# Reading the interface of a minibinder

The starting design is a 65-residue minibinder whose three helices all touch its target, an ASCH domain-containing protein from Uabimicrobium amorphum.

Target sequence: MENPMSELKGKNLEYWQHYCREKNVAEDTYVEAGMAGNSEITDGLLHLYLQGKKTAGSGLVQDYKQSGDPLPKIGNHWIILDAQQNPRCIVKTIAVEFHLFKDIPLRIAIAEGEGDSSLEYWRKGHRIFFSAFLADLGIDDLDEAEIVTEFFELVWK

Starting design: SFFREFLEEFGLSDDDPAVRYFEETFEEMIEEIRATEDKKERRQLRRAAGAFFRHWFARFLRAAQ

Predicted starting complex, target first:
């Protein structure tokens, strides 16, 4: 069994251990450290998480299967880094939902906190983006593709 | 092709420096994803590209309205 905690080093490990001690969280809890975007836009996305405007993220289940990464699980933690790779907050996965793309509900579009939060714009944006990768992922019909949505709670700053 | 369809749908112009920047940067992200052999790393890169796309998608939708 792989333990991703062994991958934390330096200030990320210290940040994690401080949180765990203060909140009585087991240090071997699943945690990843990473930026929310590329170096250019990641500070803006981090700000959405810090303000509570972005509380969910969605991805294709086939992307996890192809990569071999585990699907999101309740209790997982994510240390969100800024553009200089400094730890800035921790979010905890508090819910995981699975929907076909065609069945994504409005509340997920709202929780993702991007654009105007309408379902129409959520669908249009995700359809345009995912269409660039359907062949790479072996997906024939996006409407029937399974989406995993992870809901987050900000637990540490 | 894909970017052209996107631009045409939203009435955006190649003359806009922000549009050119988005297109060039996103193309570089796609090429990096396709050039990366490690499947776990490819997924991480695709997640970052998705966030980048959605950030600019929201900006372009506001500009088109």
């Amino acid at each position: 069994m792989e333990n991703p905690m062994s991958e934390l080093k330096g200030k990320n490990l210290e940040y994690w251990q401080h949180y765990c001690r203060e909140k009585n969280v087991a240090e071997d809890t699943y945690v990843e450290a990473g930026m929310a975007g590329n170096s250019e836009i990641t500070d803006g996305l981090l700000h959405l998480y810090l303000q509570g405007k972005k509380t969910a993220g969605s991805g294709l289940v086939q992307d996890y299967k192809q990569s071999g990464d585990p699907l999101p699980k309740i209790g997982n933690h994510w240390i969100i880094l800024d553009a200089q790779q400094n730890p800035r907050c921790i979010v905890k996965t508090i819910a995981v939902e699975f929907h076909l793309f065609k069945d994504i509900p409005l509340r997920i579009a709202i929780a993702e906190g991007e654009g105007d939060s309408s379902l129409e714009y959520w669908r249009k944006g995700h359809r345009i983006f995912f269409s660039a990768f359907l062949a790479d992922l072996g997906i024939d019909d996006l409407d029937e593709a399974e989406i995993v949505t992870e809901f987050f709670e900000l637990v540490w700053k | 092709s894909f970017f052209r369809e996107f631009l045409e749908e939203f009435g955006l112009s190649d003359d806009d420096p922000a549009v050119r920047y988005f297109e060039e940067t996103f193309e570089e992200m796609i090429e990096e994803i396709r050039a990366t052999e490690d499947k776990k790393e490819r997924r991480q890169l695709r997640r970052a590209a998705g966030a980048f796309f959605r950030h600019w998608f929201a900006r372009f939708l506001r500009a088109a309205q």

Binder phenylalanines gather around target Ile128 and Phe129. Helix 3 also covers target Ile41 and pairs arginines with target Asp63, Asp69 and Glu114.

Nothing here is measured in a laboratory: the structures are predicted, and each outcome is computed from them. Every round alters the current lead, the best binder design so far.

## Round 1

What happens on changing arginine 43 to aspartate in helix 3?

Predicted binding is about the same, so the starting design stays. Arg43 lies against target Tyr64 and Ser67 and forms a salt bridge with target Asp69, whereas aspartate puts a like charge near that acid. The contacts do not explain this tolerance.

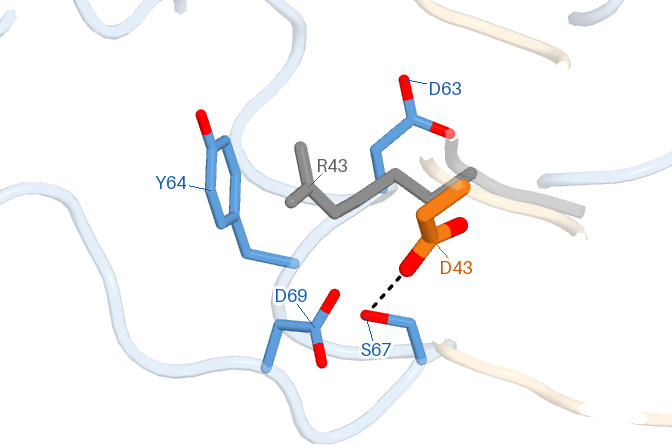
Arginine 43 (gray) to aspartate (orange), with target Asp63, Tyr64, Ser67 and Asp69 in blue. Dashes in these pictures mark polar contacts in a single prediction; the description keeps to bonds found in a majority of the models.

## Round 2

How does changing alanine 48 to glutamate in helix 3 play out?

The variant is expected to be a stronger binder and becomes the current lead. Ala48 touches target Gly37, while glutamate finds no lasting partner, leaving the gain unexplained by direct contacts.

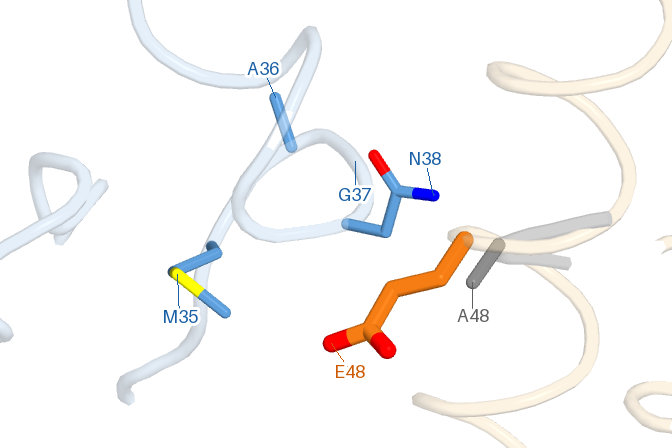
Alanine 48 to glutamate, with target Ala36, Gly37 and Asn38.

## Round 3

What follows from switching lysine 39 to glutamine in helix 3?

Expected binding holds level, and the substitution is dropped. Both side chains touch target Ser67, and glutamine also reaches target Gln66. A positive charge seems unnecessary here.

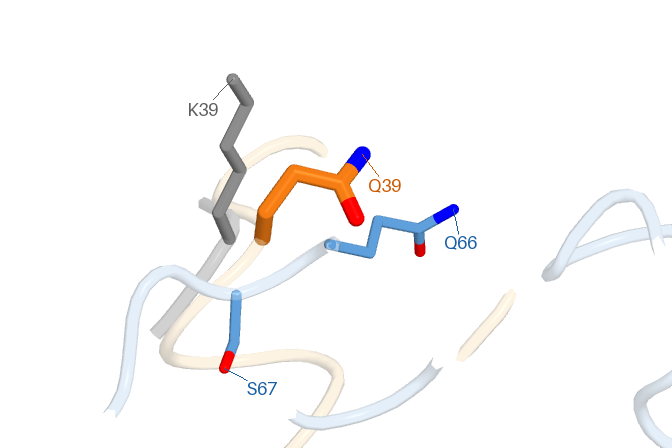
Lysine 39 to glutamine near target Gln66 and Ser67, with the old binder overlaid on the new pose.

## Round 4

What is the effect of changing arginine 54 to phenylalanine in helix 3?

A far stronger binder is expected, and this becomes the current lead. A salt bridge with target Glu114 gives way to a ring nestled against target Glu114, Gly125, His126 and Phe129. Filling this site probably counts for more than pairing charges. Binder Arg34 also gains a hydrogen bond to the backbone of target Ala132.

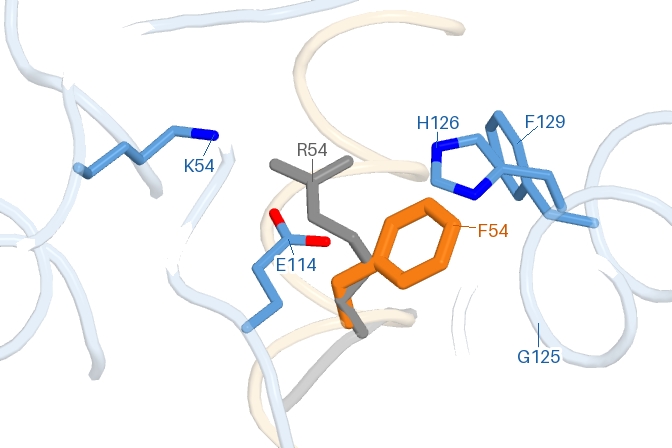
Arginine 54 to phenylalanine, with target Glu114, Gly125, His126 and Phe129.

## Round 5

What comes of combining isoleucine 33 to valine in helix 2 with glycine 50 to lysine in helix 3?

The pair is expected to bind about as well as the current lead, which stays. Valine preserves the contact with target Phe133. Where glycine only grazes target Phe129, lysine rests against it and hydrogen-bonds to the backbone of target Ser58. The two effects may be small or may cancel.

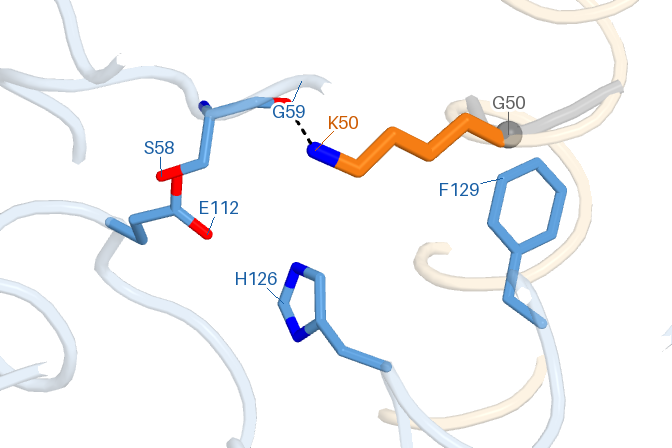
Glycine 50 to lysine, with target Ser58, His126 and Phe129.

## Round 6

How about glutamate 9 to asparagine in helix 1, together with arginine 42 to lysine in helix 3?

No real change in binding is predicted, and neither is kept. Position 9 loses its salt bridge with target Lys124, while position 42 retains one with target Asp136. Binder Arg46 replaces Arg34 as another partner of that aspartate, suggesting an adaptable charge network.

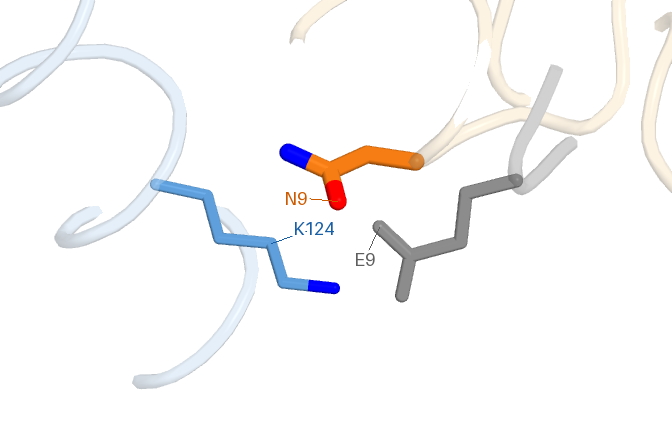
Glutamate 9 to asparagine, with target Lys124.

## Round 7

What does changing phenylalanine 26 to arginine in helix 2 do?

This design is expected to be a weaker binder and is set aside. Phe26 leans on target Phe129, but arginine only brushes target Ala132. The charged side chain is probably a poor replacement for aromatic packing.

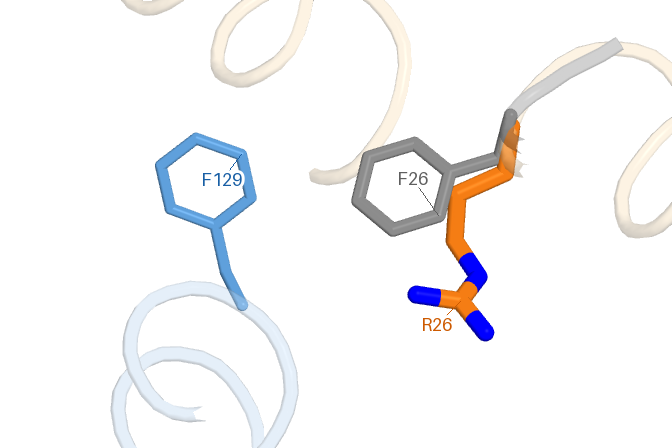
Phenylalanine 26 to arginine, with target Phe129.

## Round 8

How does helix 3 respond to glycine 50 to lysine plus phenylalanine 57 to leucine?

Together they are expected to make a stronger binder, the new current lead. Glycine scarcely reaches the target, whereas lysine lies along target His126, Phe129 and Phe130, hydrogen-bonding to that histidine and the backbone of target Ser58. Leucine keeps position 57 against target Tyr121 but gives up target Lys124 and Gly125. Lysine's long stem and polar tip seem suited to its site, yet it brings no net gain in round 5, so neither substitution earns the credit alone.

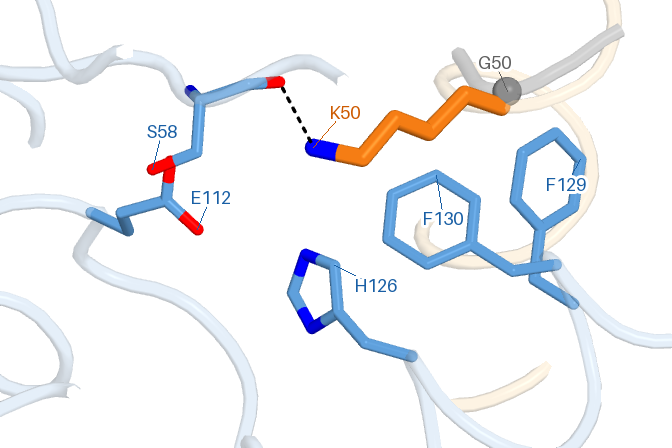
Glycine 50 to lysine, with target Ser58, His126, Phe129 and Phe130.

## Round 9

Where does changing phenylalanine 54 to serine leave the design?

It is expected to be a far weaker binder, so Phe54 stays. Serine hydrogen-bonds to target Glu114 but loses the ring's contacts with target Tyr121, Gly125 and His126. A small polar group apparently leaves the site underfilled.

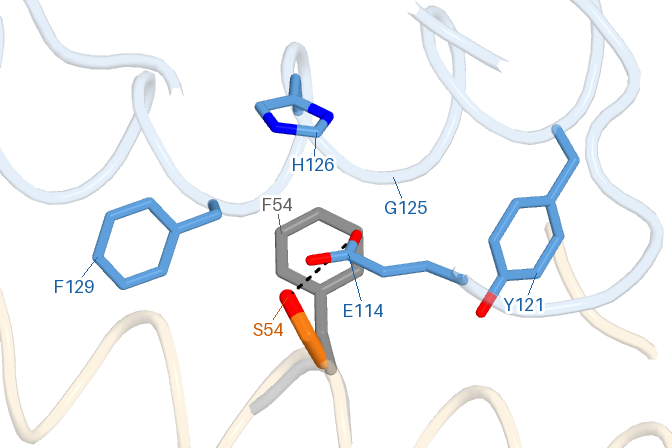
Phenylalanine 54 to serine, with target Glu114, Tyr121, Gly125 and His126.

## Round 10

What results from changing arginine 42 to phenylalanine?

The prediction is a weaker binder, and the current lead stands. The salt bridge with target Asp136 is traded for contacts with target Asp63 and Ser67. These polar surroundings probably prefer a positive charge, consistent with lysine being tolerated in round 6.

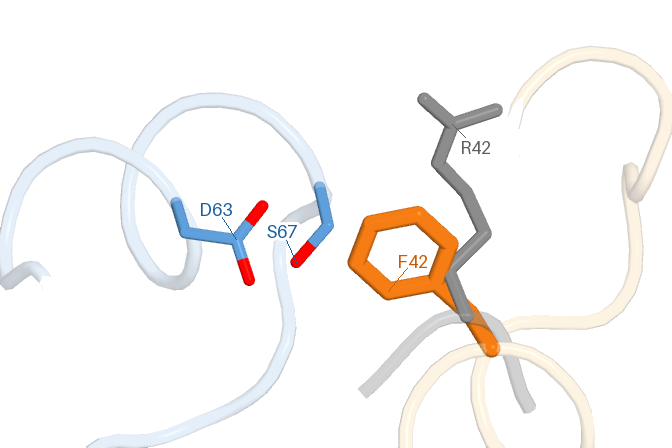
Arginine 42 to phenylalanine near target Asp63 and Ser67, with the old binder overlaid on the new pose.

## Round 11

What about pairing lysine 39 to proline with histidine 55 to tyrosine, both in helix 3?

Predicted binding hardly moves, and the pair is left behind. Lys39 rests on target Gln66, while proline only skims it and target Ser67. Tyrosine keeps histidine's contact with target Ile41 and adds target Leu45, without evident net benefit.

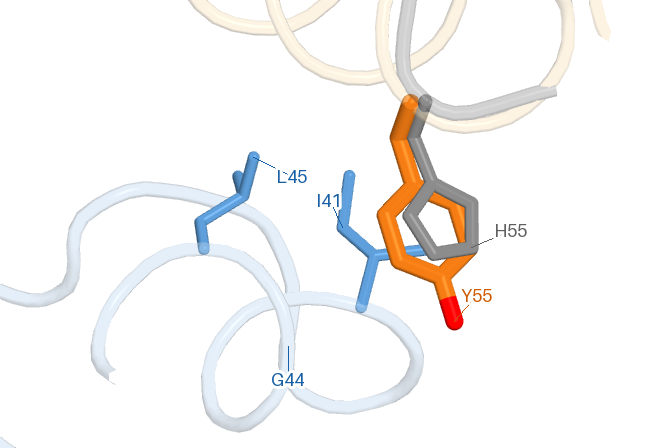
Histidine 55 to tyrosine, with target Ile41, Gly44 and Leu45.

## Round 12

How does the design take a change of phenylalanine 52 to leucine in helix 3?

A weaker binder is expected, so Phe52 remains. Both residues touch target Ile41, but leucine may cover it less fully. Losses elsewhere could contribute, including binder Tyr21's packing against target Glu40.

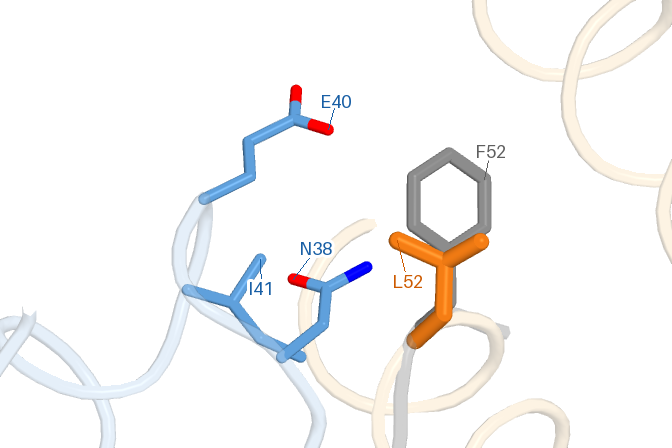
Phenylalanine 52 to leucine, with target Asn38, Glu40 and Ile41.

## Round 13

What happens when helix 1 changes glutamate 5 to leucine?

The variant is expected to be a comparable binder and is not adopted. Either side chain sits against target Ile128, so extra hydrophobicity here appears to add little.

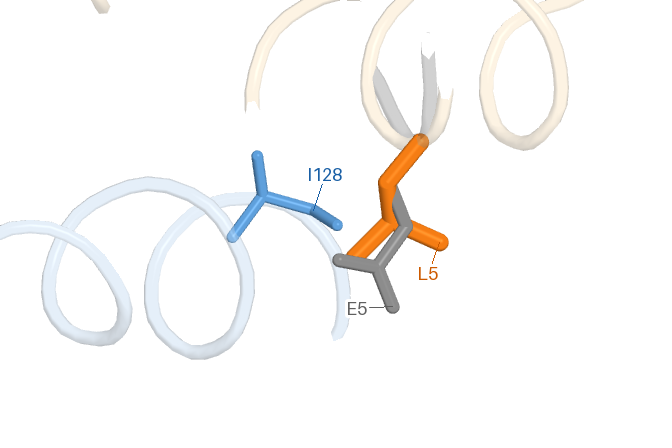
Glutamate 5 to leucine, with target Ile128.

## Round 14

What follows from changing phenylalanine 53 to arginine in helix 3?

This is expected to be a far weaker binder and is discarded. Arginine still meets target Gly125, Ile128 and Phe129, even hydrogen-bonding to the glycine's backbone, but the pose shifts and binder Glu9 loses contacts with target Lys124. Placing a charge on this nonpolar patch is the likely cost.

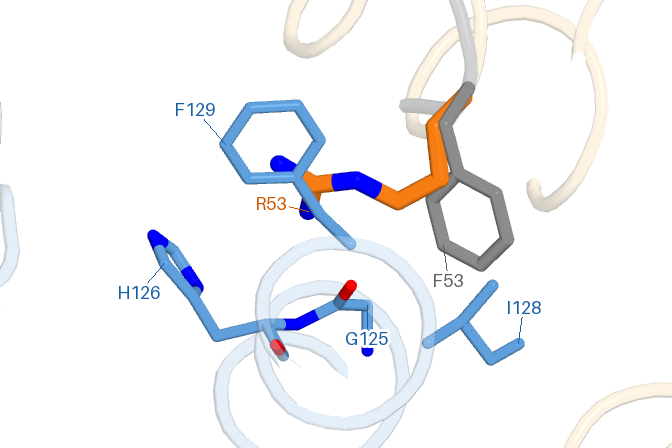
Phenylalanine 53 to arginine, with target Gly125, Ile128 and Phe129.

## Round 15

What does histidine 55 to tyrosine do by itself?

Expected binding is essentially unchanged, and His55 stays. Tyrosine again extends the contact from target Ile41 to target Leu45. Taken with round 11, this suggests that proline at binder position 39 is also roughly neutral.

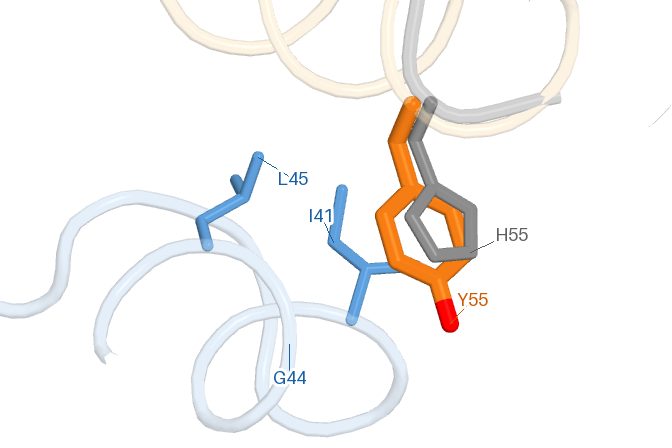
Histidine 55 to tyrosine, beside target Ile41, Gly44 and Leu45.

## Round 16

How does changing phenylalanine 54 to tyrosine turn out?

A far weaker binder is predicted, leaving the current lead in place. The ring retains its contacts with target Glu114, Tyr121, Gly125 and His126, and hydrogen bonds form to target His126 and the backbone of target Trp122. These contacts do not explain the drop, though the hydroxyl may be costly to bury.

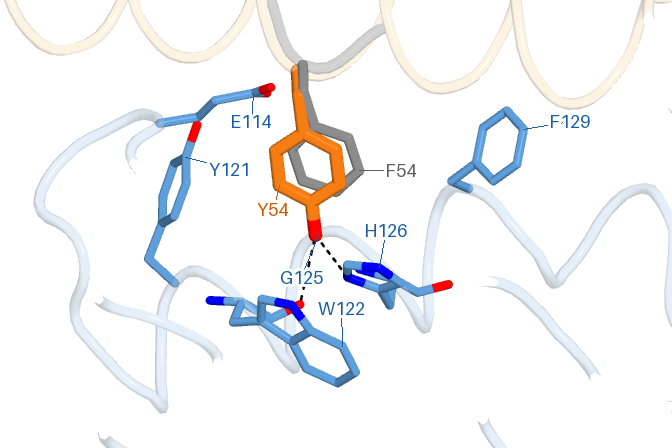
Phenylalanine 54 to tyrosine, with target Glu114, Tyr121, Trp122 and His126.

## Round 17

What comes of changing phenylalanine 54 to leucine?

Leucine is expected to give a weaker binder and is not kept. It touches target Gly125 and His126 and makes a backbone hydrogen bond with target Tyr121, but no longer packs against that tyrosine or target Glu114. The loss is milder than with serine or tyrosine, suggesting that nonpolar bulk partly replaces the ring.

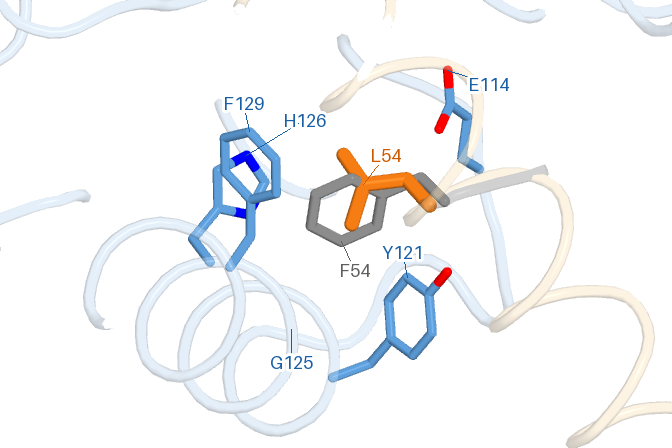
Phenylalanine 54 to leucine, with target Glu114, Tyr121, Gly125 and His126.

## What the target wants

The best design comes from round 8 and is expected to be a far stronger binder than the start. It carries alanine 48 to glutamate, glycine 50 to lysine, arginine 54 to phenylalanine and phenylalanine 57 to leucine.

Final design: SFFREFLEEFGLSDDDPAVRYFEETFEEMIEEIRATEDKKERRQLRREAKAFFFHWLARFLRAAQ

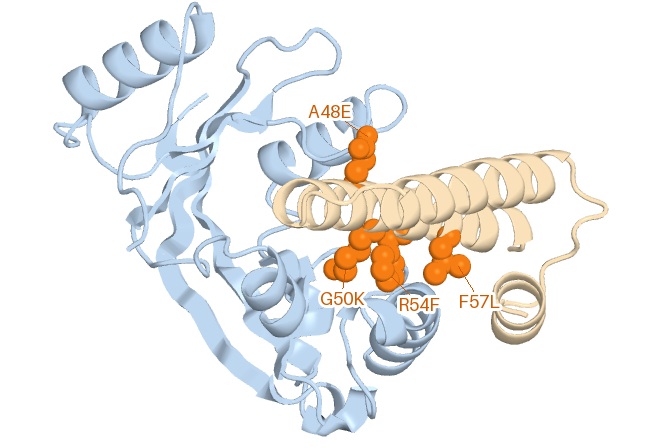
The final complex, with the target pale blue, the binder pale orange and side chains that differ from the start as orange spheres.

The predictions favor an interface carried by binder phenylalanines: Phe54 beside target Gly125 and His126, Phe53 and Phe26 against target Phe129, and Phe52 on target Ile41. Around these, they favor a positive residue at binder position 42 facing target Asp136, binder Lys50 and Leu57 as a pair, and binder Glu48 for reasons the contacts leave open. Binder positions 5, 39, 43 and 55 tolerate the substitutions tried.

They disfavor arginine at binder positions 26, 53 and 54, leucine in place of the rings at 52 and 54, and a hydroxyl-bearing side chain at 54. At positions 53 and 54, new hydrogen bonds do not make up for losing phenylalanine in predicted binding.